The target is a predicted ester cyclase from Mycobacterium.

Target sequence: MTVSCDIVRRHYDILNRAAWDEWSLLLEEDFLVHHASGAEVRGRADYIEGVKLYRASFPDLVVDVHRVIAQDCLLAADFVSRATFSADFLGISANGIRWQLAGMGFYRVEHNRLAEAWFVEDVTGWLNTLSQPSVAASSSAPRLMENTRENTRVRS

Starting minibinder: MTLAEKLAIAVKVARSALELGPRAYFPAQVVLATLRDAANDADEDDEEYIILRDLAFNVTALARRDTPETRDRIRALIERWRRLQ

Here is the predicted structure of the unmutated complex.
């Protein structure tokens, strides 16, 4: 039987509300997460604690889920994370920049719980954004163009 | 980012990983992505690249299994980076 797309939408709704106790009910105890970088975490407790620390740096984090498809016990989704880098992250000083990070994932369901997930995002591009100078520091020197855009209109 | 800038980030992240231990999923994610990006252009004999590679490996190992040996290797790599500064 094909699982409902609702479980992935509930997953991100719970994350967006920081409803940690509800999340424990949606994840298998041995929930296993794989990231395309090669990073892994096993166990819902360690995964949830990691996300808590992530949200401490990005307290306005919202994950906007776009498409969700389902077949049998598998779900796939694409999403965009958005936040402001307002508190230090892993020793990297907050720079006040608002960022976006597109991602995709697969999810395996057992017993109406998420049992396993696989994620991919452009972590390198995201790190470049997090490593930019602080907005306050960057305002001390003029830049050649303030709002460079990749469209057909060029301003000098 | 330059290799030196990537390594500086990896060092900050590795220090955070030592505080987090088995919860270092996001630190591991960051150092592995940094290494993968650096590997596209790096000279495998560059000391900065070697430190970055070894940090990424040991932070990932720390997240899987927190041992004193892994922690000592991370600390030694951070000290090796400091001596290059």

All structures and binding changes here are computed by a prediction model, and none are measured in the lab.

Step 1 is P22K/A33S/R36N, in the binder's second helix. Pro22 and Arg36 only graze target Asp46 and Ser37, respectively, while Ala33 rests on target Val123. Computed binding goes up, and this becomes the parent. Lys22 and Ser33 keep the old contacts, Asn36 hydrogen-bonds to the Ser37 backbone, and binder Gln29 gains a hydrogen bond to target His35. The added bonds may help, though no mutation is tested alone.

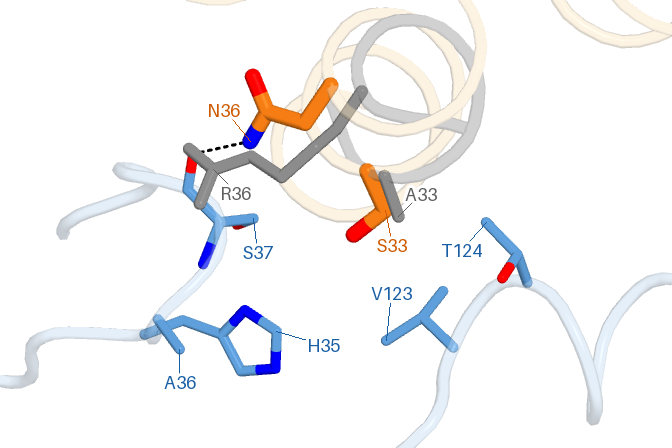
A33S and R36N near target His35, Ser37 and Val123, with old side chains gray, new ones orange and target residues blue. These views use one predicted model apiece and draw its polar contacts as dashes; the description keeps to bonds found in a majority of the models.

Step 2 tries I9E/Y25H. Ile9, in the first helix, brushes target Ile92 and Ser131, and Tyr25, in the second, lies on target Ala39, Glu40 and Val41. Computed binding drops sharply. His25 trades Ala39 and Glu40 for Gly50, Glu9 brings charge near the greasy Ile92, and binder Ser16 loses its hydrogen bond to the target's Leu90 backbone. Any of these could contribute.

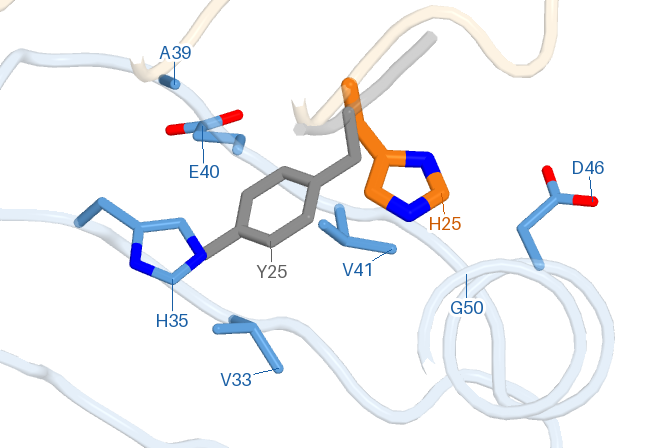
Y25H beside target Ala39, Glu40, Val41 and Gly50.

Step 3 is L20R/L32F/R64N. First-helix Leu20 touches target Leu53, Leu32 covers the target's Ser37 to Ala39 stretch, and third-helix Arg64 forms a salt bridge with target Glu40. The result is less likely to bind, by the model. Arg20 finds no lasting partner, Phe32 moves toward target Ala36, and Asn64 bonds to target backbone instead. Losing a hydrophobic contact and a charge pair probably outweighs the gains.

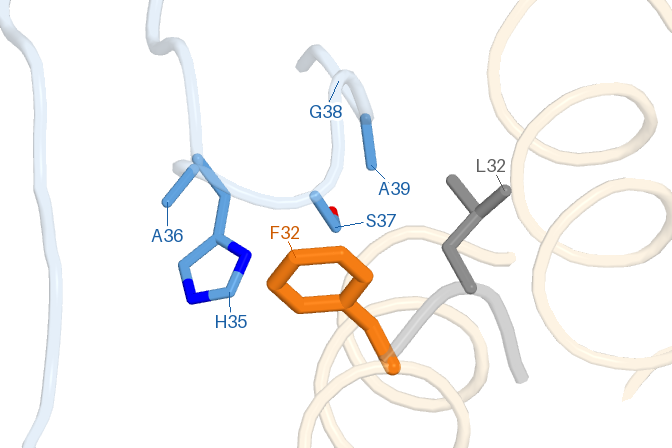
L32F along target Ala36 to Ala39.

Step 4, K12N/L32F, replaces first-helix Lys12, which lies against target Gly91, and again Leu32, over Ser37 to Ala39. Computed binding falls a long way. Asn12 still meets Gly91, but Phe32 holds only Ser37, and binder Ser16 loses its bond to Leu90. A rigid ring may fit this stretch less well than leucine.

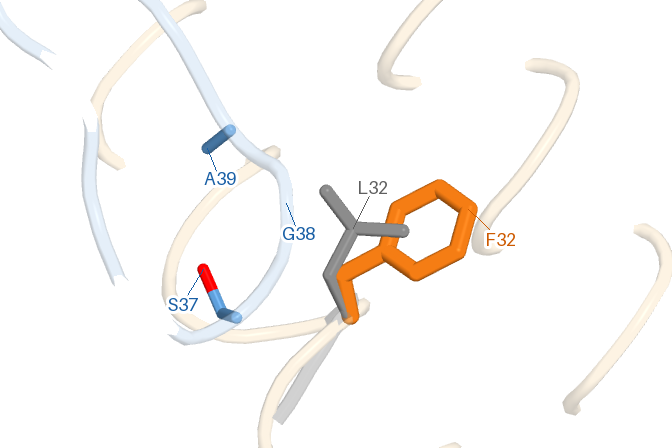
L32F with target Ser37, Gly38 and Ala39.

Step 5 makes I9L/L32K/R64P, changing the binder's light touch on Ile92, its cover over Ser37 to Ala39 and its salt bridge to Glu40. Computed binding goes down. Leu9 sits more firmly on Ile92, and Lys32 hydrogen-bonds to the Ser37 backbone but leaves Gly38 and Ala39. Pro64 cannot form the salt bridge and may also strain its helix.

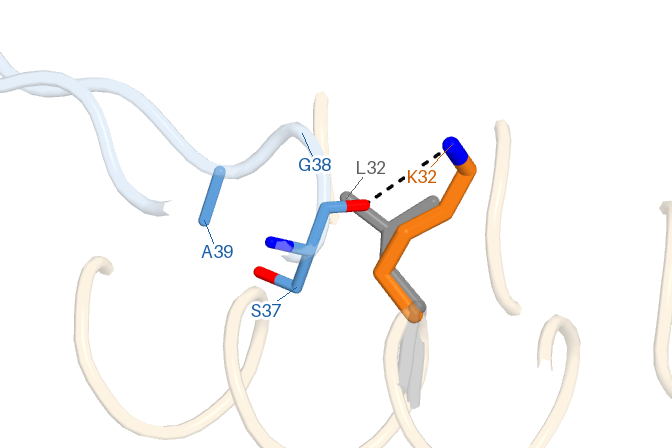
L32K next to target Ser37, Gly38 and Ala39.

Step 6 is K12E/A28M/T34Y. Lys12 rests on target Gly91, while in the second helix Ala28 skims target Ala39 and Thr34 skims Thr124 and Leu127. By the model, this one is less likely to bind. Tyr34 packs more fully against both its partners, but Met28 adds little and Glu12 loosens from Gly91, which may be the cost.

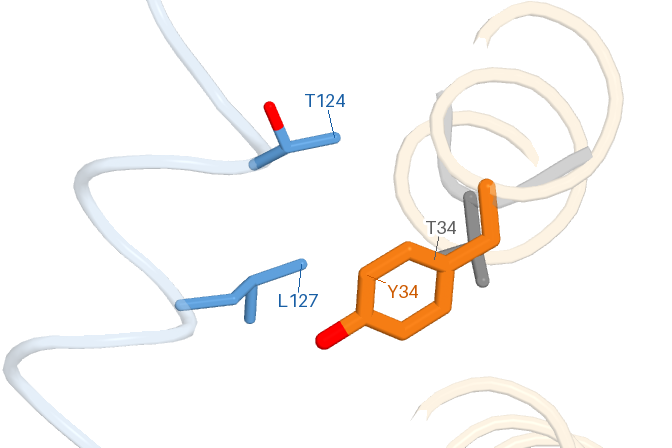
T34Y facing target Thr124 and Leu127.

Step 7 tries R23H/Y25K/Q29N, all in the second helix. Arg23 leans on target Glu49, Tyr25 lies on Ala39 to Val41, and Gln29 hydrogen-bonds to target His35 and Glu121. Computed binding is about unchanged, so the parent stays. His23 keeps Glu49, Lys25 forms a salt bridge with target Asp46, and Asn29 bonds to Ser37. New polar contacts seem to offset the lost ones, so position 25 does not strictly need a ring.

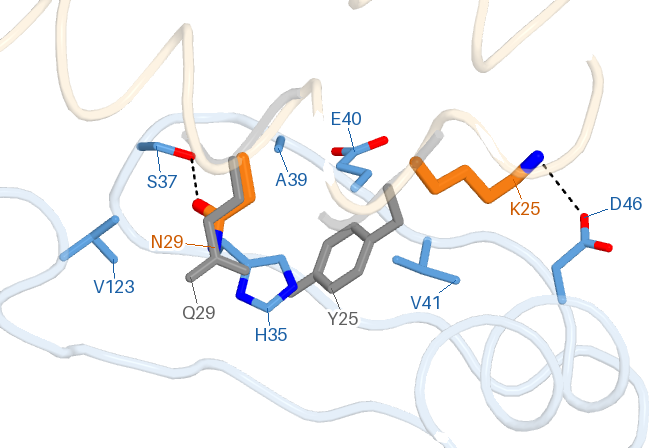
Y25K and Q29N among target His35, Ser37, Val41 and Asp46.

Step 8 is K6Y/R23S. Lys6, in the first helix, has no regular partner, and Arg23 lies against target Glu49. The design is more likely to bind, by the model, and becomes the parent. Tyr6 reaches target Thr124, while Ser23 hardly meets Glu49 and binder Gln29 loses its bond to His35. The added aromatic contact is a plausible cause, but it is not isolated.

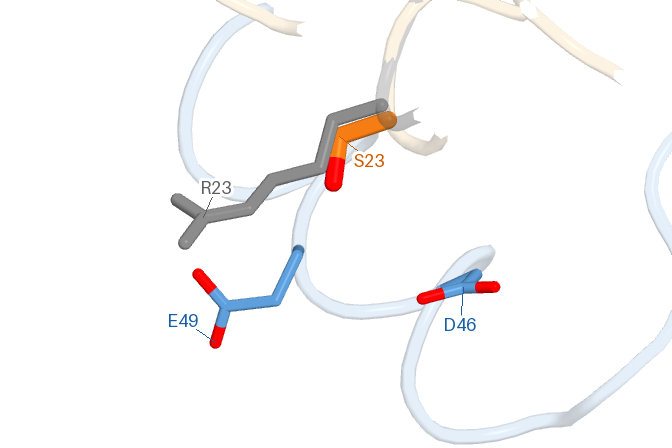
R23S near target Asp46 and Glu49.

Step 9 makes M1H/K12L. Met1, at the binder's N-terminus, touches target Leu127 and Asn128, and Lys12 touches Gly91. Computed binding declines. Leu12 keeps Gly91, but His1 retains only Asn128. Histidine probably suits Leu127 less than a flexible, nonpolar methionine does, and a salt bridge from binder Arg64 to Glu40 does not rescue the design.

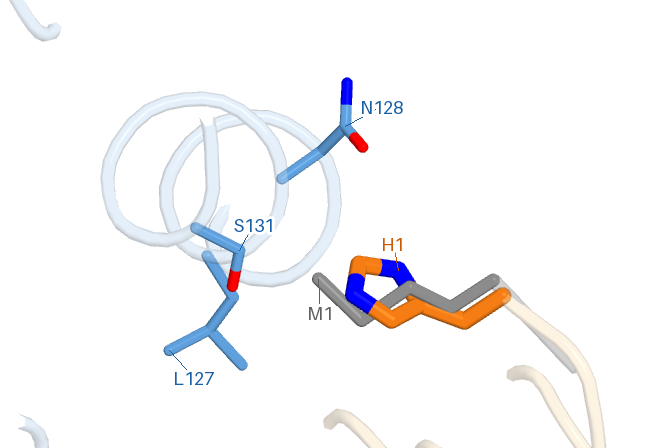
M1H by target Leu127, Asn128 and Ser131.

Step 10 is A10G/Q29V/V30I. First-helix Ala10 makes no lasting contact, Gln29 lies against target His35 and Val123, and Val30 touches target Leu127. Computed binding rises, making this the parent. The binder settles into a shifted position, with Val29 on Ala39, Ile30 on His35 and Val123, and Gly10 still out of contact. Binder Lys22 now forms a salt bridge with Asp46, while Tyr6 leaves Thr124. Branched nonpolar side chains may seat the second helix better, though the shift blurs the credit.

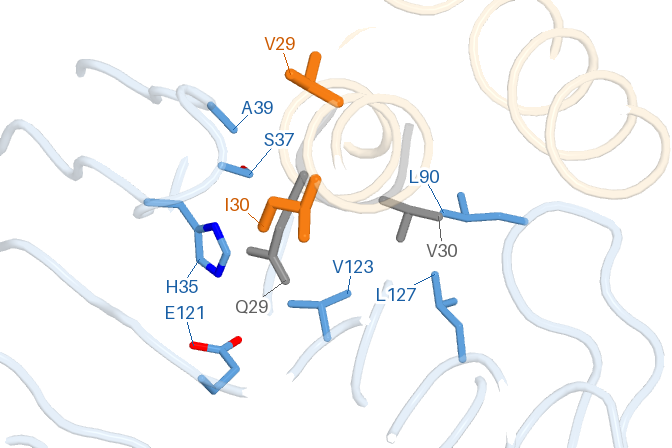
Q29V and V30I amid target His35, Ala39, Val123 and Leu127.

Step 11 tries A24E/S33H/L35I, in the second helix. Ala24 grazes target Leu53 and Leu90, Ser33 grazes Ser37, and Leu35 presses on Leu127. The model finds it less likely to bind. Glu24 puts a charge against Leu53 and Leu90, His33 adds nothing, and Ile35 pulls back from Leu127. Binder Ser16 also loses its bonds to the Leu90 and Gly91 backbone, which likely adds to the cost.

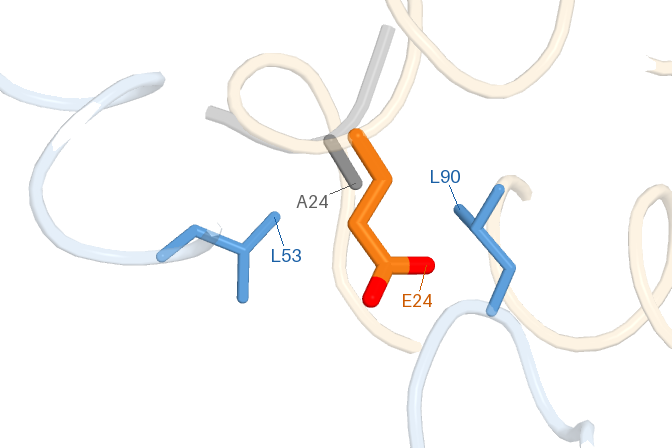
A24E with target Leu53 and Leu90.

Step 12 is L20Q/F26Y. Leu20 now only brushes target Leu53, while second-helix Phe26 covers target Val33, His35 and Ala39 to Val41. Computed binding holds about level, and the parent is kept. Tyr26 covers the same patch and Gln20 stays peripheral, so there is apparently room for a hydroxyl but no clear reward.

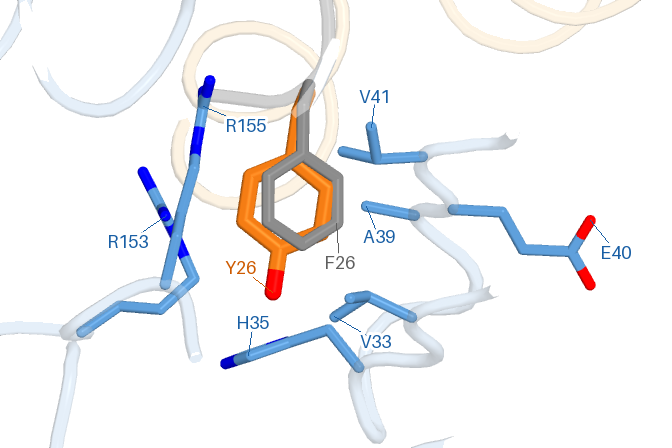
F26Y over target Val33, His35, Ala39, Glu40 and Val41.

Step 13 makes K12N/L20F/S23N. Lys12 sits on target Gly91, Leu20 skims Leu53, and Ser23 contacts Glu49. Computed binding goes down. The binder shifts, and although Phe20 gains a hold on Leu53, both asparagines make only glancing contact. The looser fit at Gly91 and Glu49 may be responsible.

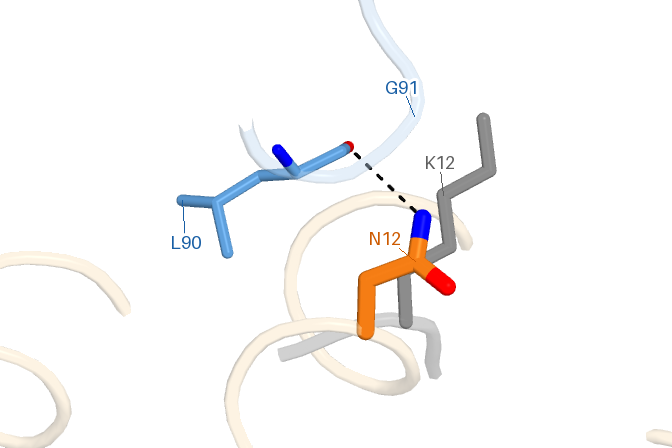
K12N beside target Leu90 and Gly91.

Step 14, I9S/I30E, replaces Ile9, on target Ile92, and Ile30, on target His35 and Val123. This design is far less likely to bind, by the model. Ser9 still touches Ile92, but Glu30 leaves Val123 and hydrogen-bonds to target Tyr54. The binder moves, and its Phe26 comes off Ala39 and Glu40. A carboxylate probably fits poorly in this largely nonpolar spot.

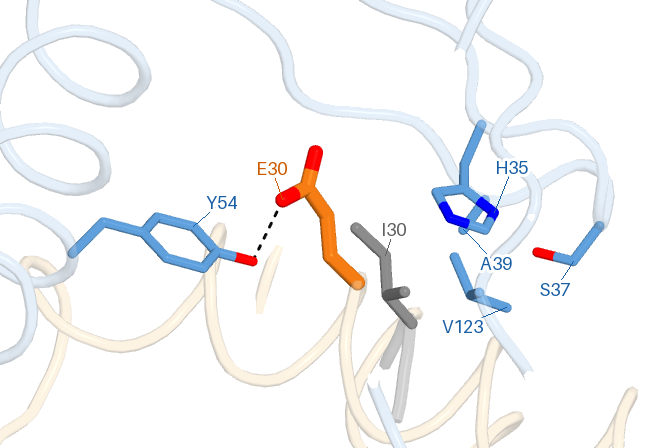
I30E among target His35, Tyr54 and Val123.

Step 15 is A24E/F26W/T34V. Ala24 is just within reach of target Leu53 and Leu90, Phe26 spans the patch from Val33 to Val41, and Thr34 meets Val123, Thr124 and Leu127. Computed binding falls. Trp26 moves toward target Tyr47, Gly50 and Val51, suggesting it is too big for the old site. Glu24 lands near the like-charged Glu49, Val34 loses Leu127, and binder Ser16 again loses its backbone bonds.

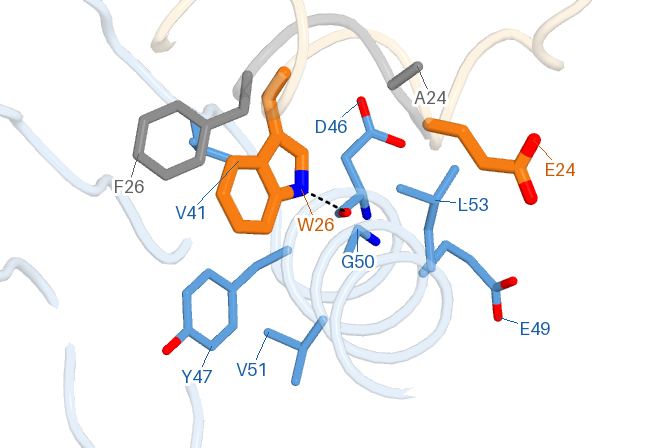
F26W and A24E near target Val41, Tyr47, Glu49 and Leu53.

Step 16 tries S16G/V31A/L35F. First-helix Ser16 hydrogen-bonds to the backbone of target Leu90 and Gly91, and second-helix Val31 and Leu35 both touch target Leu127. Computed binding plunges. Gly16 has no hydroxyl to offer, neither Ala31 nor Phe35 stays on Leu127, and the binder shifts, pulling its Phe26 off Val33, His35 and Ala39. Losing polar and hydrophobic anchors together is the likely reason.

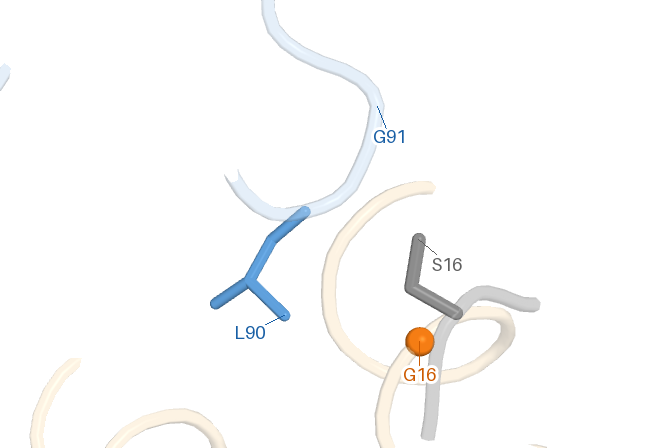
S16G opposite target Leu90 and Gly91.

The best design is the one from step 10, carrying K6Y/A10G/P22K/R23S/Q29V/V30I/A33S/R36N. Its modelled interface is confident, and it is predicted to be far more likely to bind than the start.

Final sequence: MTLAEYLAIGVKVARSALELGKSAYFPAVIVLSTLNDAANDADEDDEEYIILRDLAFNVTALARRDTPETRDRIRALIERWRRLQ

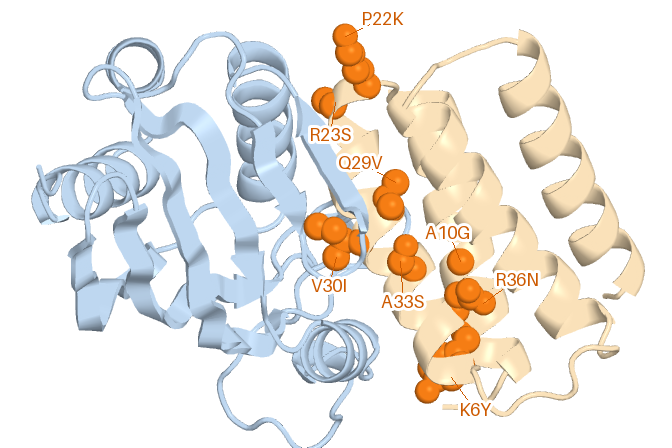
The whole final complex, with the target pale blue, the binder pale orange and side chains that differ from the start as orange spheres.

For this target, the predictions favor a mostly nonpolar second helix. That means Phe or Tyr at binder position 26 over target Val33, His35 and Val41, Val29 on Ala39, and Ile30 on His35 and Val123. Binder Val31, Thr34 and Leu35 cover target Leu127, and Lys22 supplies a positive charge for target Asp46.

On the target's Leu90 to Ile92 loop, they favor the binder's nonpolar Ile9, Val13 and Pro27, the long side chain of Lys12, and a small hydrogen-bond donor in Ser16. Every step that loses Ser16's backbone bonding lowers computed binding, as does every step that replaces Ile9, Lys12 or Leu32.

The predictions argue against glutamate at binder positions 9, 24 and 30, and against larger rings such as Trp26, Phe32 and Phe35. Since every step combines mutations, these single-position preferences remain inferences.